# Side-chain substitutions in a minibinder against RuvA

An arginine near the N-terminus of the target stood out at the binding site, a positive charge beside a run of aliphatic strand residues. The target was the Holliday junction branch migration complex subunit RuvA from a Chloroflexota bacterium, and the binder was a helical protein of 63 residues. No binding was measured; all structures and outcomes were computed predictions.

Target sequence: MITSIRGTLEAIGADWIVVRLGGISLQVHVPGSSIEELGHLGTTVQLFTYLRVREDELSLFGFTSEHARQLFELFLGVNGVGPRLALNILSSFTPESLAAAISSSDVEAFDHVPGVGKKMASRLVLELRGKLKKEWTLVSETSSQGEVVAALVALGYTSAEARSAVFAMDKESDLPLEERVREALQRLAPG

Starting binder: MSKKEQIAQKWLPIFLQAIADAEAEGDPEDADLIQSLEQLAQQLREVIREERREERRRRRRRQ

Backbone model:
Amino acid sequence: MITSIRGTLEAIGADWIVVRLGGISLQVHVPGSSIEELGHLGTTVQLFTYLRVREDELSLFGFTSEHARQLFELFLGVNGVGPRLALNILSSFTPESLAAAISSSDVEAFDHVPGVGKKMASRLVLELRGKLKKEWTLVSETSSQGEVVAALVALGYTSAEARSAVFAMDKESDLPLEERVREALQRLAPG
Amino acid sequence: MSKKEQIAQKWLPIFLQAIADAEAEGDPEDADLIQSLEQLAQQLREVIREERREERRRRRRRQ
């Protein structure tokens, strides 16, 4: 079930907001990079949400895309990754660039993420690659981007290489399939 | 009752009251916020249901 809230933006912090829903106001923890996307005080905000119930508190986390919310949940399933670290990672990547880094085993893509060292980055890549690959495969096989990925795999590239190249492309391109494949090949070509 | 269930039971009536108050005012522009509150309330109900199921499983294993 997709979960989301829509309410009035009542307060803004560095990595949290307050959303008013009628007679109550809720603090929502968000990636710091999302703050610039949310608009101004008094306007309507919509977020995809994750409600976390702990022994001593209720916490609400919010994201500007469903992919970001899904990645947050996956990160929480990794040993040693709490909500703060997961938000830091999501603040440093788009959901697409994060999925590409994990699927291509790009441990060094995490060098600038606060709280993520090489051991944690390796663990993230190892534990999540299979989960993202399954989810990505289902989406790619049913979309126009999936057609490009399939063509690259037919040409001998790995699924990870193909998906990485396709993630960087314009999803709403009017170009024919052949031209989109040529663009993706340019991204894979050395030099 | 687990501590997670206690927290969910504390918050569920708060969300339900906010829904009831907004419905009583009848403002058609409140439809989205009411839907948001209903989704949060439903998630709390599911936490309660799951915690009760886990408690029943723990009791059966001890027997």
């Amino acid at each position: 079930m997709i979960t989301s809230i829509r309410g009035t933006l009542e307060a803004i912090g560095a990595d949290w907001i307050v959303v008013r829903l009628g007679g109550i106001s809720l603090q929502v923890h968000v990636p710091g990079s999302s703050i610039e996307e949310l608009g101004h005080l008094g306007t309507t905000v919509q977020l995809f949400t994750y409600l976390r119930v702990r022994e001593d508190e209720l916490s609400l986390f919010g994201f500007t895309s469903e992919h970001a919310r899904q990645l947050f949940e996956l990160f929480l399933g990794v040993n040693g990754v709490g909500p703060r670290l997961a938000l830091n990672i999501l603040s440093s990547f788009t959901p697409e660039s994060l999925a590409a880094a994990i699927s291509s085993s790009d441990v060094e893509a995490f060098d600038h993420v606060p709280g993520v060292g090489k051991k944690m980055a390796s663990r993230l890549v190892l534990e999540l690659r299979g989960k993202l690959k399954k989810e990505w495969t289902l989406v790619s096989e049913t979309s126009s981007q999936g057609e490009v990925v399939a063509a690259l795999v037919a040409l001998g590239y790995t699924s990870a290489e193909a998906r990485s190249a396709v993630f960087a492309m314009d999803k709403e391109s009017d170009l024919p399939l052949e031209e989109r494949v040529r663009e993706a090949l340019q991204r894979l070509a050395p030099g | 009752m687990s501590k997670k269930e206690q927290i969910a039971q504390k918050w569920l009536p708060i969300f339900l009251q906010a829904i009831a108050d907004a419905e009583a005012e009848g403002d058609p522009e409140d439809a989205d916020l009411i839907q948001s509150l209903e989704q949060l309330a439903q998630q709390l109900r599911e936490v309660i249901r799951e915690e009760r199921r886990e408690e029943r499983r723990r009791r059966r294993r001890r027997q």

In the starting model, the target's R6 formed a salt bridge with binder D32, and both binder helices lay against the target's strands. Each candidate was compared with the parent sequence, the best design up to that point.

## 1. K4I, W11M, I14L and L44F

Once these substitutions were adopted, the binder was predicted to bind far more loosely. In helix 1, I4 extended the lysine's contact with target V53 to R54 and E55, M11 replaced tryptophan against target L58, and L14 remained marginal. In helix 2, F44 reached target L58 as well as L51, while binder L37 lost target I24. Removing the broad indole may have been costly, but no substitution was isolated.

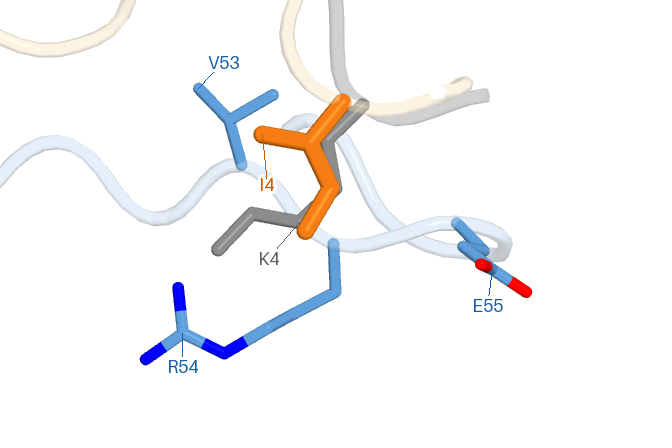
K4I beside target V53, R54 and E55, with the old side chain gray, the new one orange and target residues blue. The close-ups each come from a single predicted structure, whose polar contacts are dashed; the text follows the consensus of the predictions, so the two can differ.

## 2. L33A

Against the target, the L33A variant performed better than the parent sequence in the prediction. Leucine had touched target L21 and G22; alanine kept only L21, and binder L40 gained target L51. The smaller side chain may have let helix 2 settle more comfortably. This candidate became the parent sequence.

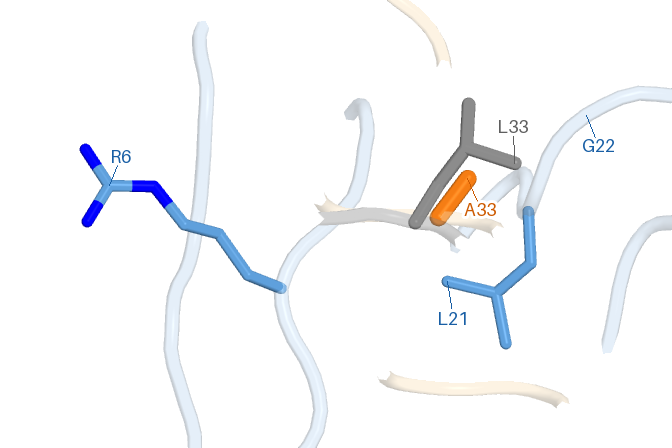
L33A with target R6, L21 and G22.

## 3. K4R

There was reason to expect that K4R made binding neither stronger nor weaker. Arginine retained the contact with target V53 and added a hydrogen bond to its backbone, which perhaps only replaced a bond to water. The parent sequence was kept.

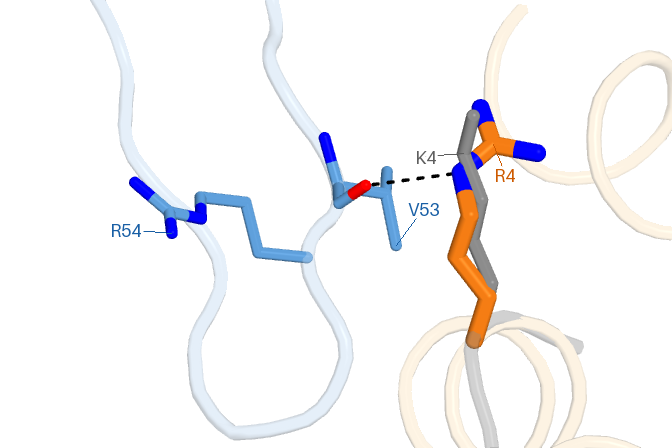
K4R with target V53 and R54.

## 4. K4E, I7E, W11L and L44I

Swapped into the parent sequence, these substitutions severely impaired predicted binding. The binder could not be placed reliably, so its new contacts were unknown. The original I7 had lain against target V53, E55 and D56, with K4 also on V53. Glutamates there may have been repelled by the acidic loop, while W11L and L44I reshaped the hydrophobic surface facing target L58 and L51.

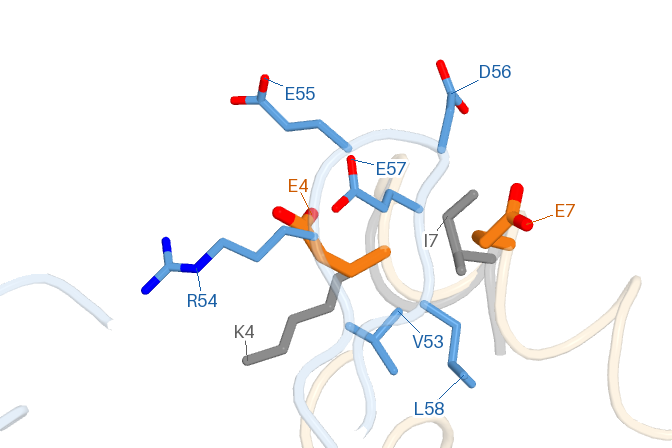
I7E and K4E with target residues V53 to L58.

## 5. K4E, L37E, Q39T and L44A

When these substitutions were introduced, the modelled complex was much weaker. Its geometry was also uncertain. L37E put a charge where leucine had met target L21 and I24, Q39T shortened a side chain hydrogen-bonded to the target's S4 backbone, L44A trimmed the partner of target L51, and K4E reversed a charge. Any of them could have contributed.

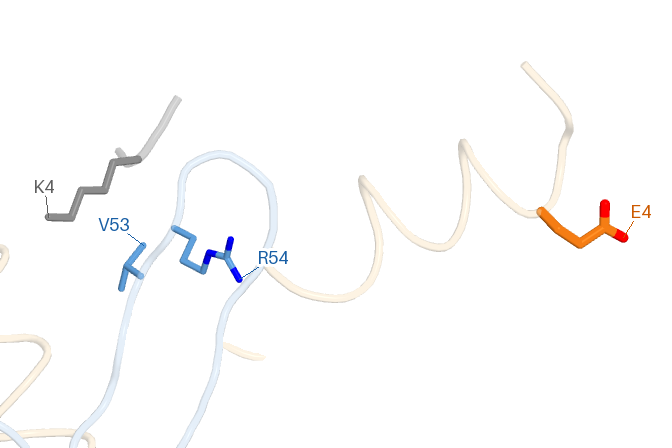
K4E near target V53 and R54, with the variant laid onto the earlier design's pose.

## 6. L37I, Q43K, E46F and V47E

This combination was likely a setback. I37 still met target L21 and I24, but K43 kept only L51 of the glutamine's partners, losing T3. F46 found no lasting partner, E47 placed a carboxylate beside hydrophobic target V53, and binder F15 lost target L26. The loss could not be assigned to one substitution.

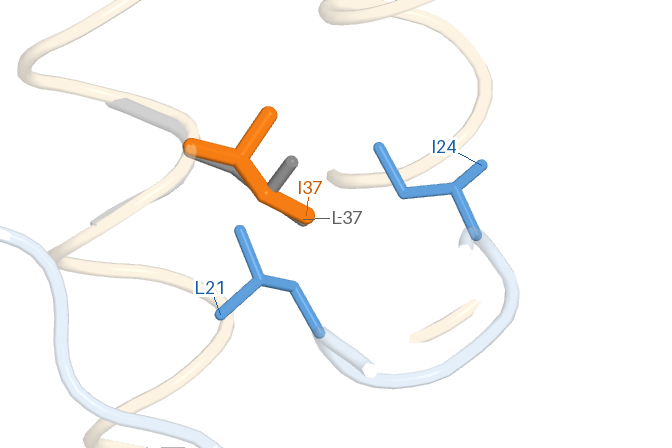
L37I with target L21 and I24.

## 7. L37F

With L37F adopted, the binder was predicted to bind more loosely. Phenylalanine retained target L21 and I24, but binder F15 lost both I24 and L26, suggesting that the new ring crowded it away. Binder Q42 gained target M1 and Q43 hydrogen-bonded to the target's L51 backbone, evidently without compensating.

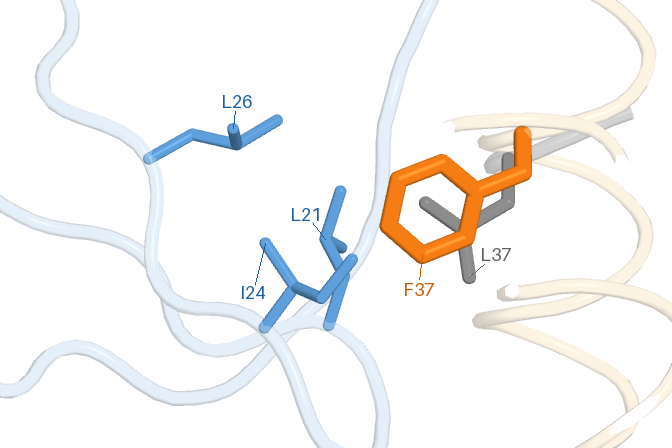
L37F with target L21, I24 and L26.

## 8. L37D

The L37D variant performed far worse than the parent sequence in the prediction. No dependable binding mode emerged. Aspartate removed leucine's contact surface for target L21 and I24, and burying its charge there would presumably have been costly.

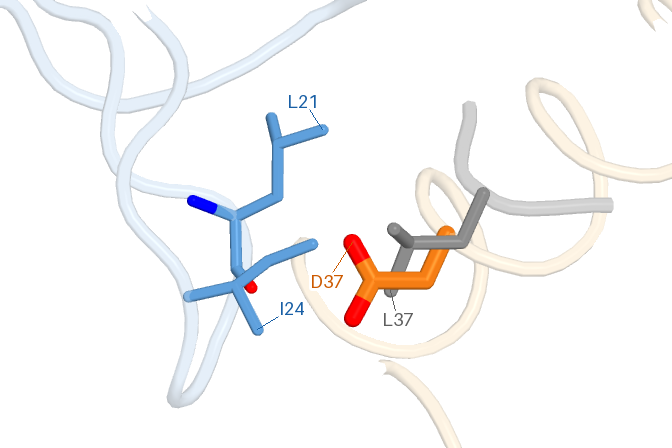
L37D with target L21 and I24.

## 9. K4R, I7V, P13A and A22M

These substitutions were expected to make binding stronger. R4 again hydrogen-bonded to the target's V53 backbone, V7 kept target V53 and D56 while exchanging E55 for E57, and M22 reached target G22, which alanine had not. A13 made no lasting target contact, though replacing proline may have steadied helix 1. Binder L44 gained target L58, and L40 lost target L51.

Because K4R alone had been neutral, the gain probably involved the other substitutions, whose shares were unresolved. All were carried into the new parent sequence.

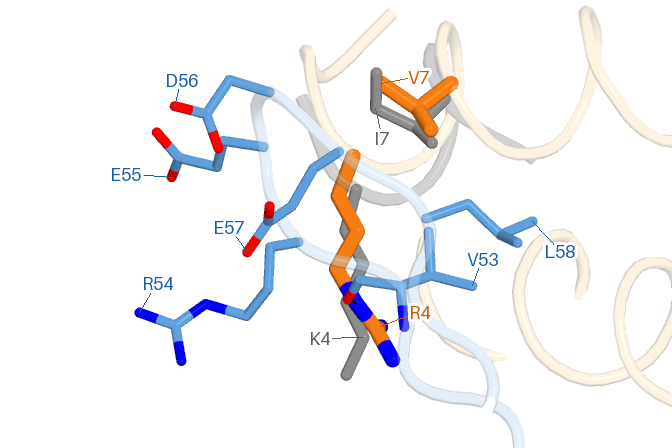
I7V and K4R with target residues V53 to L58.

## 10. D30Y, A33G, R49A and R52K

Swapped into the parent sequence, this set left predicted binding essentially unaltered. Y30 gained target G22 and binder L40 gained target L60, whereas G33 only grazed target R6, L21 and G22. Positions 49 and 52 stayed clear of the target. Gains and losses may have cancelled, and the set was not retained.

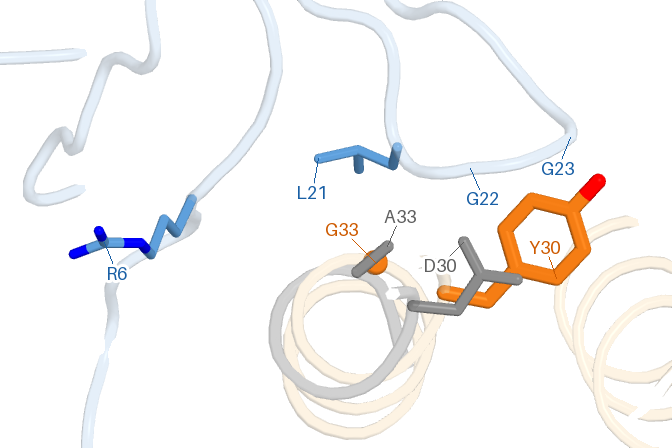
A33G and D30Y with target R6, L21, G22 and G23.

## 11. K3R

When K3R was introduced, the modelled complex was about as tight as before. Arginine lay against target E55 just as lysine had, preserving a positive charge beside the acidic loop. The parent sequence was unchanged.

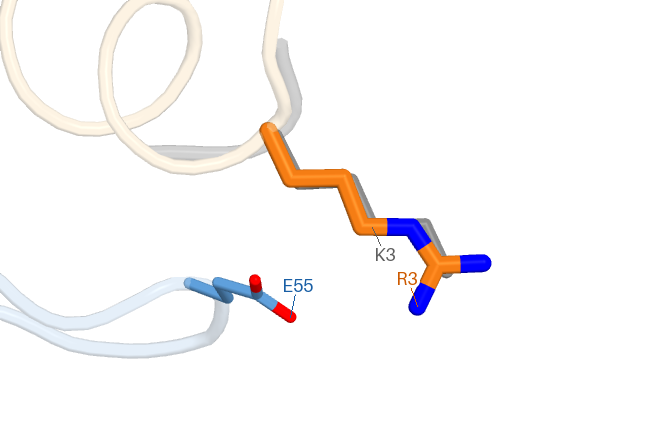
K3R with target E55.

## 12. A31V

A31V was likely neutral. Neither alanine nor valine at this helix 2 position engaged the target, so the added bulk had no apparent partner. It was not carried forward.

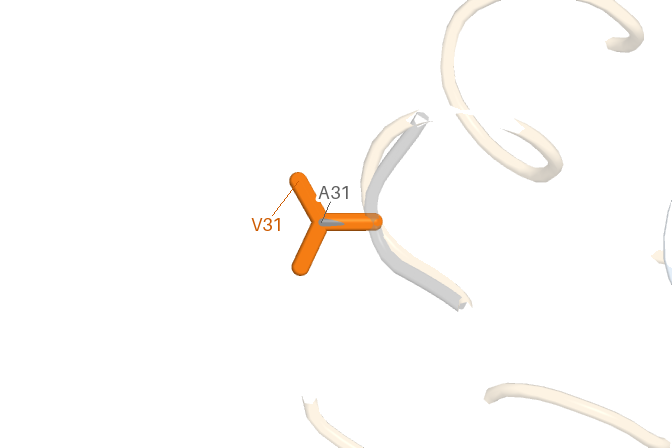
A31V, with no target residue close enough to be drawn.

## 13. R4H, D32Y, A33F and L40M

Once these substitutions were adopted, the binder was predicted to bind much more loosely. H4 touched target V53, R54 and E55 but lacked the backbone hydrogen bond, and Y32 lay against target R6 without the salt bridge. F33 spread across target R6, G7, L21 and G22, while M40 reached beyond target I5 to L26 and L60. Binder S36 lost target L21, and L44 lost target L58. Crowding and the missing charge pair were plausible causes, though neither was isolated.

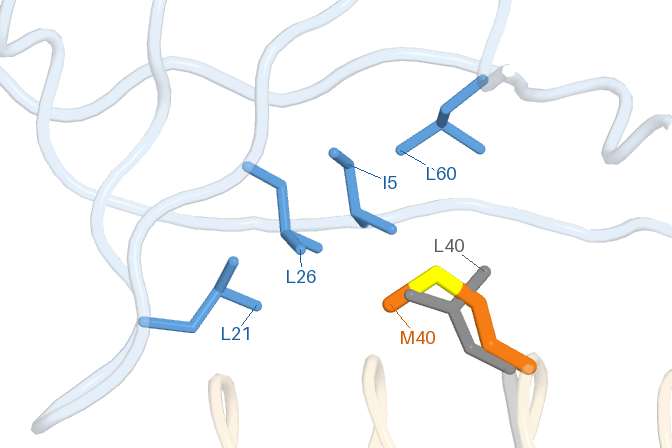
L40M with target I5, L21, L26 and L60.

## 14. A41S

In the prediction, the A41S variant performed on par with the parent sequence. Neither side chain had a persistent target partner. Binder L44 lost target L58, suggesting that this contact was dispensable. The substitution was not retained.

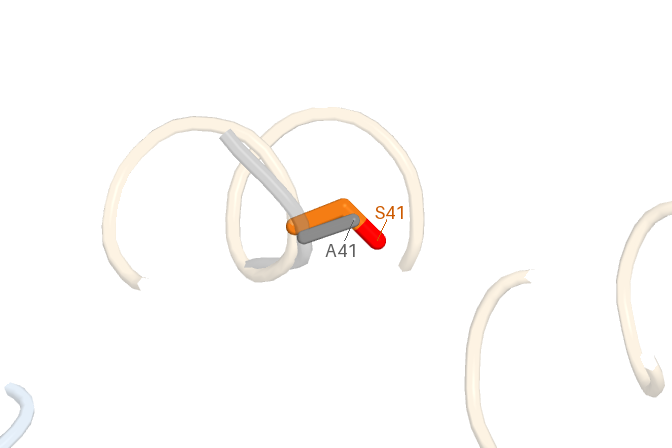
A41S, with no target residue near enough to be shown.

## 15. E46P

E46P was expected to make binding neither stronger nor weaker. Neither residue held a contact with the target; binder I14 gained target I24, and L44 lost target L58. Proline usually disturbs a helix, and the contacts did not explain its tolerance here. The parent sequence stood.

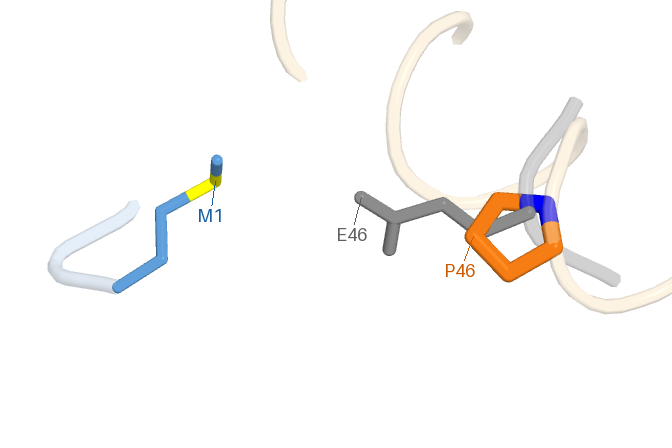
E46P with target M1.

## What the predictions favored

The best design was candidate 9, carrying K4R, I7V, P13A, A22M and L33A. It was predicted to bind better than the starting binder, with a confidently modelled interface.

Final binder: MSKREQVAQKWLAIFLQAIADMEAEGDPEDADAIQSLEQLAQQLREVIREERREERRRRRRRQ

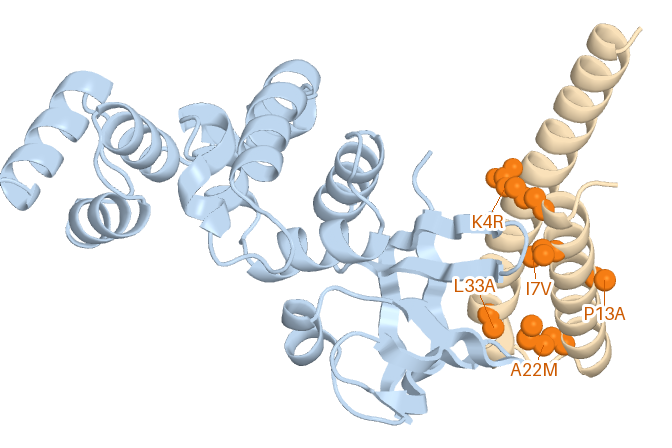
The final complex, with the target pale blue, the binder pale orange and side chains that differ from the start as orange spheres.

The predictions favored a hydrophobic center, with binder L37, F15 and A18 covering the target patch of L21, I24 and L26. Position 37 was best left as leucine, since both phenylalanine and aspartate weakened predicted binding, and position 33 favored alanine over leucine. Binder W11, L40, L44 and V47 extended the nonpolar surface over target L58, I5, L51 and V53, although none was varied alone.

Around this center, the favored design paired binder D32 with target R6 and hydrogen-bonded S36 and Q39 to the target backbone. Near the target's acidic loop, positions 3 and 4 accepted lysine or arginine, with a small aliphatic residue at 7. The predictions argued against charge or extra bulk at 37 and, less directly, against bulk at 33, loss of the salt bridge and acidic side chains facing that loop.